Q: What are the target and the starting design?

Target, a HigA family addiction module antidote protein: MTKNGMRPVHPGEILKEEYLEPLELTSAALARALGVSTPTVNDIVLQRRGVSADVALRLAACFETTPEFWLNLQLTYDLRKAEIERGSAIKAQVQRIAHCA

Starting minibinder: QKYIEEIILTAKDPEEAIRSAEYTLEELKELIRNSKEDNYELKQIRDEAFVFLYWLKKNGGDWKKYLQ

The predicted pose of the binder on its target:
């Protein structure tokens, strides 16, 4: 990973530091606003749970973002984490198949 | 992306790195606001710029860590 030294950033970290803390919202208060359980929000903030499409839609409606904002954060996190943890093993295991040529 | 690499290669201090990343993000937001069409690719680039700026600020503007 010589060209990208950024650690993976979980959408829960963004939710906590860029939304909850500046707005002085608790996980419980956000859960009420989203219409979800407090553990759902808390587990995302603690990075135990990813952002689903359903939660992304609710966050987008609540904070006037796009749903894709949250889903792209989740996508990037999942990919970066998998690359760091399993990338070399996957490249060693997976057989290349030539395309169209 | 290219803008990230340009910041990494040209920044001289942490404040310049942060200013450049902030400028890029605001420019992307403006392009999206002024677009008459839903530009999904542009929104993806905006989201990447957001994460880069966030990460850069968390590291005190130390852009050199990107290459590690």

A: All structures and binding effects here are computed, not measured. The binder's third helix lies across the target: Phe50, Val51 and Tyr54 cover a patch formed by target Val9, Ile14, Glu18 and Phe69, and Lys58 pairs with target Glu17. Binder Trp55 and Tyr66 meet target Met6. Each round mutates the template, the best design so far.

Q: Binder Val51 rests on target Val9, and Asn59 has no steady contact. Could Val51Leu with Asn59Glu cost the binder some grip?

A: No, the predicted grip tightens, and this becomes the template. Leu51 reaches target Met6 and Leu73, while Glu59 grazes Arg7. Longer hydrophobic reach and a favorable charge may both help, but their shares cannot be separated.

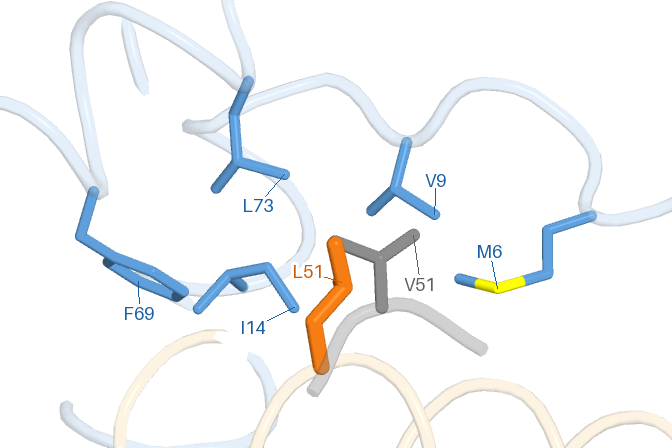
Val51Leu near target Met6, Val9 and Leu73, with the old side chain gray, the new one orange and target residues blue. Dashes in these pictures mark polar contacts in a single prediction; only those that persist from model to model count as bonds in the text.

Q: Binder Glu59 only brushes target Arg7. Is Glu59Gln harmful or helpful?

A: Very harmful, by prediction. Gln59 skims target Gly5 and Met6, and binder Leu51 loses Met6. The two side chains have similar shapes, so the negative charge probably matters.

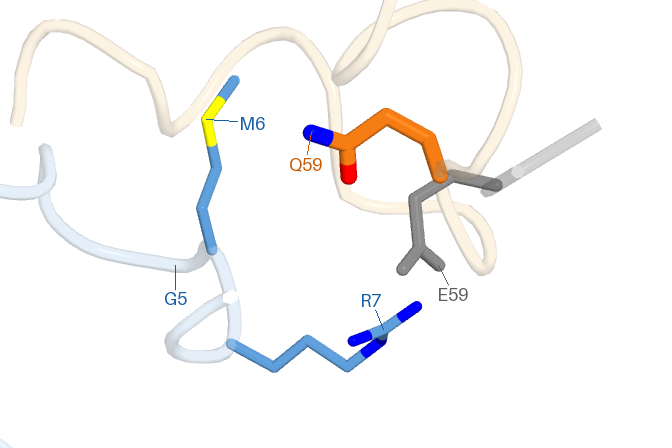
Glu59Gln near target Gly5, Met6 and Arg7.

Q: Binder Tyr54 touches target Val9, Ile14 and Glu18 and hydrogen-bonds to Glu13 and Glu17. Should Tyr54His be avoided?

A: No, it boosts predicted binding and joins the template. His54 hydrogen-bonds to target Glu13 and Glu18 while touching Ile14 and Glu17, and binder Leu51 gains Val9. A smaller ring with two nitrogens may fit better among these glutamates.

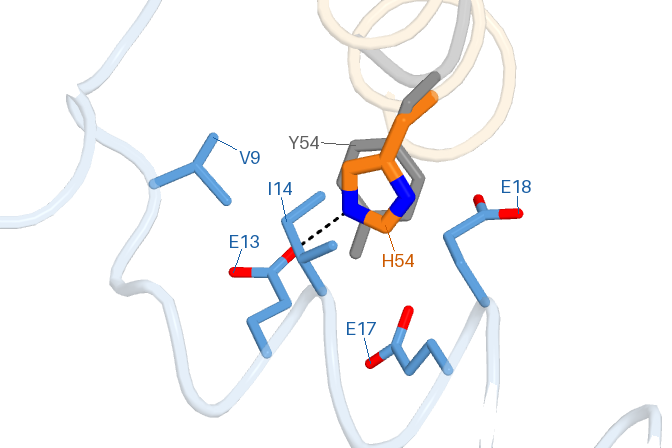
Tyr54His with target Glu13, Ile14, Glu17 and Glu18.

Q: Binder Trp55 lies against target Met6, and Gln68 grazes Gly5. Could Trp55Met with Gln68Leu weaken the hold?

A: Yes, the modelled hold loosens sharply. Met55 touches target Met6, Arg7 and Val9, and Leu68 skims Lys3 through Gly5. However, binder Tyr66 loses Asn4 and its backbone hydrogen bond to Gly5, which may outweigh those gains.

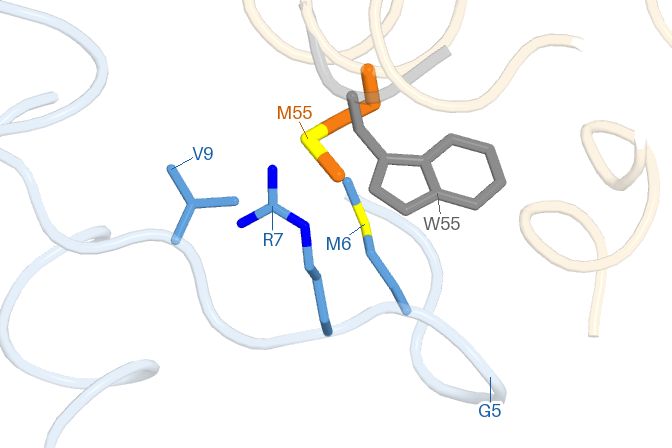
Trp55Met near target Met6, Arg7 and Val9.

Q: Is Glu59Ile, replacing the binder's light contact with target Arg7, harmful or helpful?

A: The prediction is severe harm. Ile59 finds no steady partner, and binder Leu51 and Tyr66 both lose target Met6. Removing the charge may unsettle the neighboring packing.

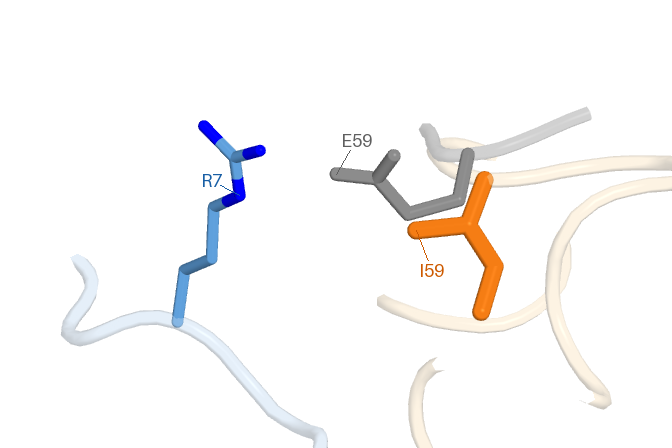
Glu59Ile beside target Arg7.

Q: Binder Phe50 contacts target Glu18, Tyr19 and Phe69, while Leu51 contacts Met6, Val9 and Leu73. Should Phe50Asn with Leu51Phe be avoided?

A: Yes, predicted binding drops steeply. Asn50 hydrogen-bonds to target Tyr19 and Phe51 adds Met1 and Ile14, but binder Tyr66 loses its backbone bond. Lost hydrophobic cover at 50 or crowding at 51 could be responsible.

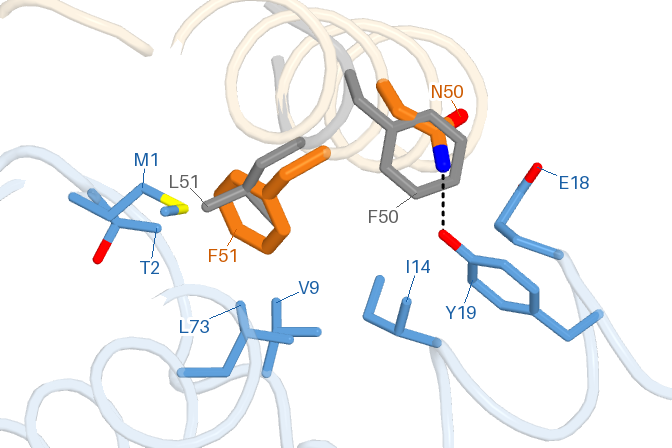
Phe50Asn and Leu51Phe with target Val9, Ile14, Tyr19 and Leu73.

Q: Binder Tyr66 holds target Asn4, Gly5 and Met6, and Gln68 brushes Gly5. Could Tyr66Val with Gln68Lys cost some grip?

A: Yes, a great deal in the prediction. Val66 keeps only target Met6, and Lys68 has no steady contact. Losing the ring and the backbone bond is a plausible cause, though Lys68 may contribute.

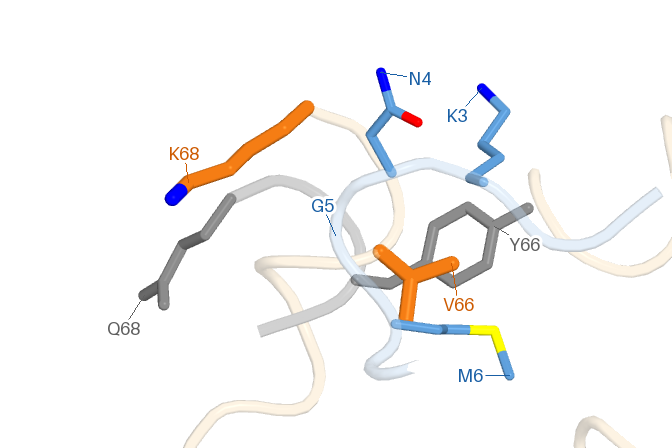
Tyr66Val and Gln68Lys near target Asn4, Gly5 and Met6.

Q: Is Phe50Leu harmful or helpful, given that the binder's ring meets target Glu18, Tyr19 and Phe69?

A: Helpful in the model, so it enters the template. Leu50 keeps target Glu18 and Tyr19 but gives up Phe69, while binder Asp47 gains Thr65 and Leu51 gains Ile14. A smaller hydrophobic side chain may let the helix settle better.

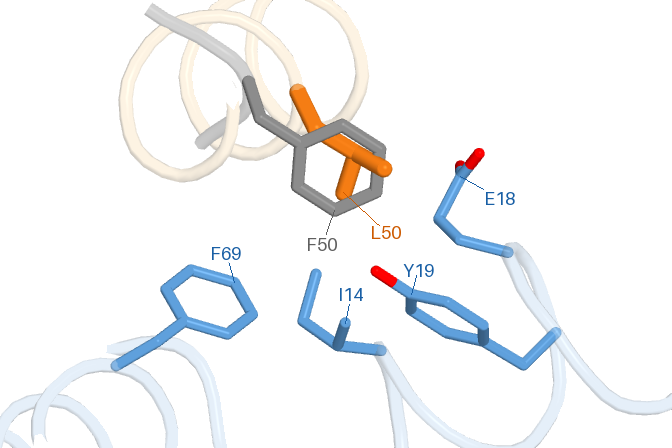
Phe50Leu with target Ile14, Glu18, Tyr19 and Phe69.

Q: Binder Lys57 has no steady target contact. Should Lys57Arg be avoided?

A: Not necessarily; it is predicted to be roughly neutral, and the template stays. Arg57 keeps the charge and also finds no partner, which probably explains the lack of effect.

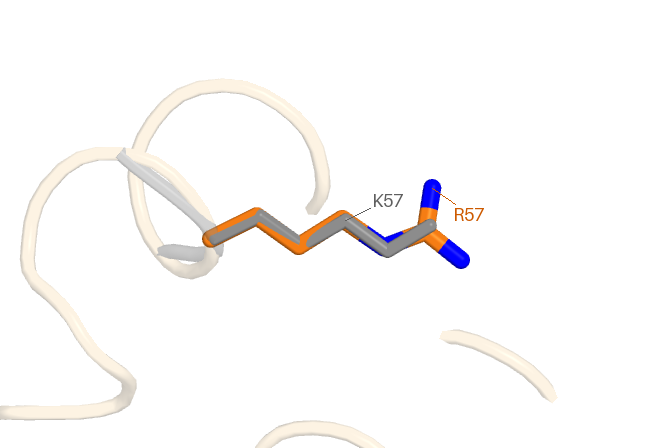
Lys57Arg, with no target residue close enough to draw.

Q: Binder Lys43 grazes target Glu64 and Thr66, and Leu50 rests on Glu18 and Tyr19. Could Lys43Glu with Leu50Phe loosen the grip?

A: Yes, the computed grip loosens. Phe50 touches target Ile14, Glu18 and Phe69, and Glu43 skims Thr66. Binder Tyr40 and Arg46 lose their hydrogen bonds to target Glu68 and Glu64. Restoring the ring undoes an earlier gain, and a negative charge near Glu64 may add to the cost.

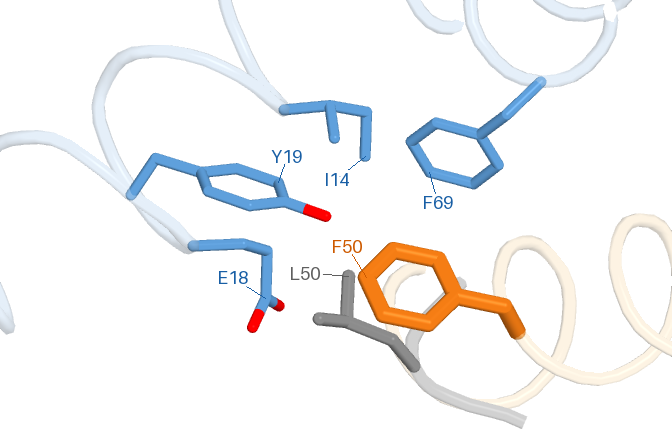
Leu50Phe with target Ile14, Glu18, Tyr19 and Phe69.

Q: Binder Trp55 leans on target Met6, while Leu67 has no steady contact. Is Trp55Ile with Leu67Tyr harmful or helpful?

A: Strongly harmful, as modelled. Tyr67 reaches target Thr2, but Ile55 has no steady partner, and binder Leu51 loses Met6 and Val9. Isoleucine may be too short here, although the pair cannot be untangled.

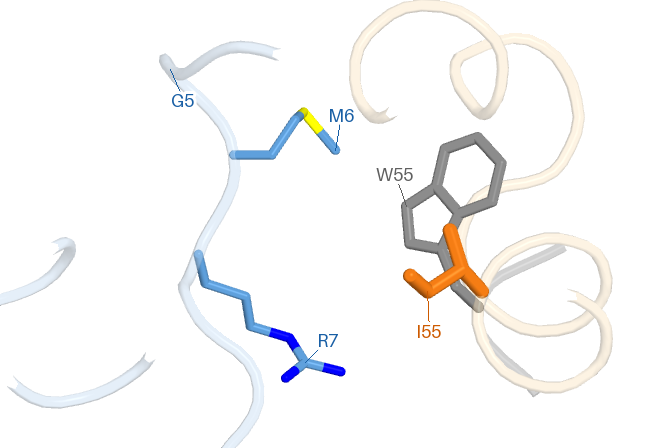
Trp55Ile near target Gly5, Met6 and Arg7.

Q: Should Trp55Tyr, another ring in place of the binder's contact with target Met6, be avoided?

A: Yes, expected binding falls a long way. Tyr55 still touches target Met6, and new salt bridges form nearby, but binder Leu51 loses Val9 and Tyr66 loses Asn4 and its backbone bond. Tryptophan's larger ring may brace this whole region.

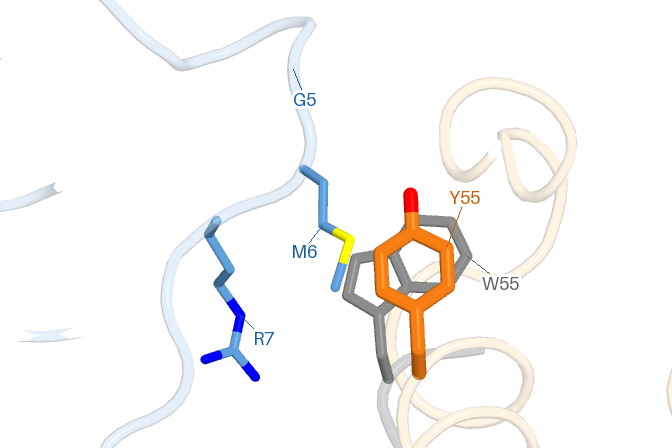
Trp55Tyr near target Gly5, Met6 and Arg7.

Q: Binder Glu5 has no steady contact, and Glu59 brushes target Arg7. Could Glu5Val with Glu59Arg weaken the hold?

A: Yes, the predicted hold is far weaker. Val5 makes no steady contact either, Arg59 grazes target Gly5 and Arg7, and binder Leu51 and Tyr66 lose contacts. Repulsion from Arg7 is plausible, though Val5 is not tested alone.

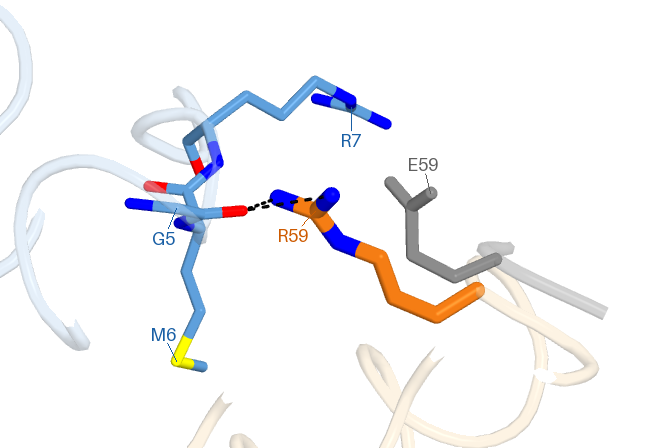
Glu59Arg near target Gly5, Met6 and Arg7.

Q: Binder Glu59 and Lys65 lightly touch target Arg7 and Gly5, respectively. Is Glu59Leu with Lys65Arg harmful or helpful?

A: The model finds it very harmful. Neither new residue has a steady contact, and binder Leu51 loses target Met6 and Val9. The loss resembles earlier ones at 59, though Arg65 may share the blame.

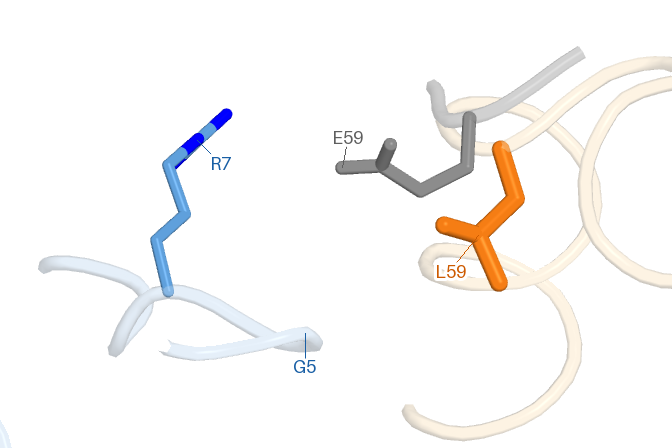
Glu59Leu near target Gly5 and Arg7.

Q: Should Glu59Phe be avoided, where the binder's glutamate skims target Arg7?

A: Yes, computed binding drops heavily. Phe59 also skims target Arg7, but binder Leu51 loses Met6 and Tyr66 loses its backbone bond. Proximity apparently cannot substitute for negative charge.

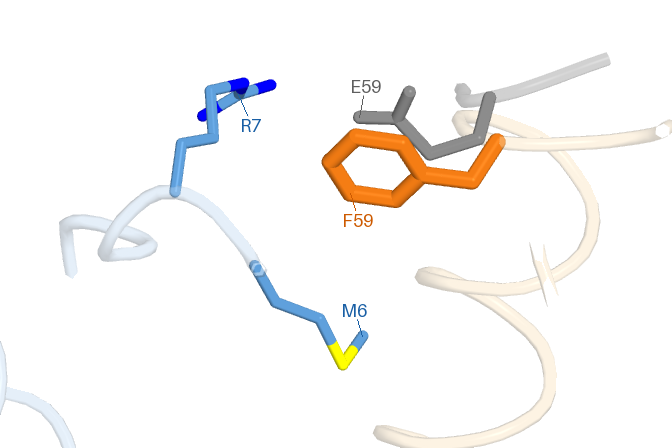
Glu59Phe near target Met6 and Arg7.

Q: Binder Tyr66 lies on target Asn4 and Met6 and bonds to Gly5 through its backbone. Could Tyr66Arg cost some grip?

A: Yes, the predicted grip loosens greatly. Arg66 only brushes target Asn4 and Gly5, and binder Leu51 loses Met6. The ring's packing probably holds the two backbones in position to bond.

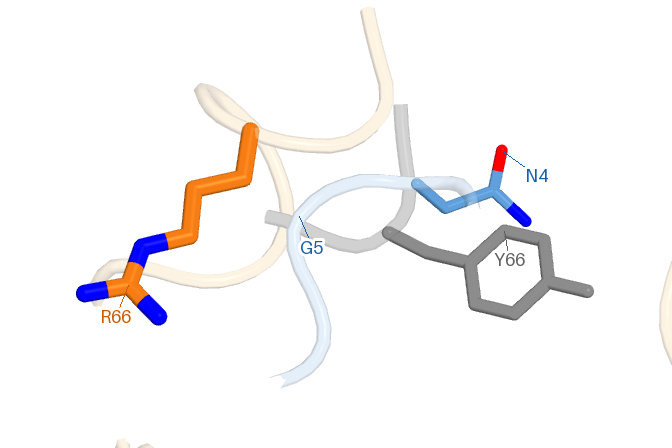
Tyr66Arg near target Asn4 and Gly5, with the old binder laid onto the new pose.

Q: Which design is best overall?

A: The one carrying Phe50Leu, Val51Leu, Tyr54His and Asn59Glu. It is predicted to bind far better than the start, with a confidently modelled interface.

Final sequence: QKYIEEIILTAKDPEEAIRSAEYTLEELKELIRNSKEDNYELKQIRDEALLFLHWLKKEGGDWKKYLQ

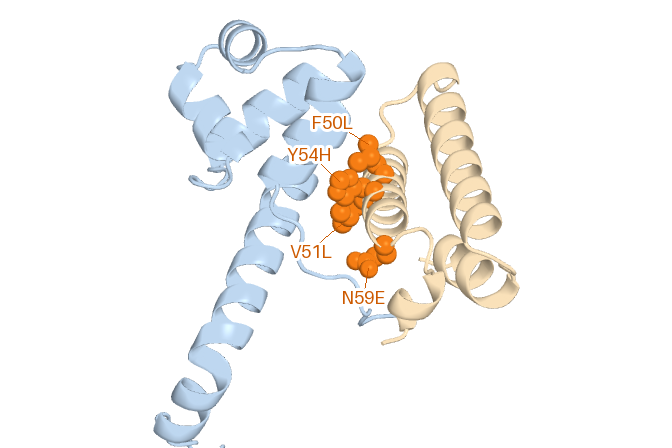
The final complex, with the target pale blue, the binder pale orange and side chains that differ from the start as orange spheres.

Q: What does this target want from a binder?

A: The predictions favor medium-sized hydrophobic residues at the center: Leu50 against target Glu18 and Tyr19, and Leu51 against Met6, Val9, Ile14 and Leu73. Among the target's glutamates, they favor histidine over tyrosine at 54. Around target Met6, they favor Trp55 and Tyr66, with a negative charge at 59 near Arg7, however light that contact looks.

Binder Lys58 pairs with target Glu17, and Tyr40, Arg46 and Asp47 hydrogen-bond along the stretch from target Glu64 to Glu68, though none of these four is varied. The predictions argue against smaller residues at 55, losing the ring at 66, and neutral or positive residues at 59. New contacts often fail to pay when the packing around target Met6 or the backbone bond to Gly5 is lost.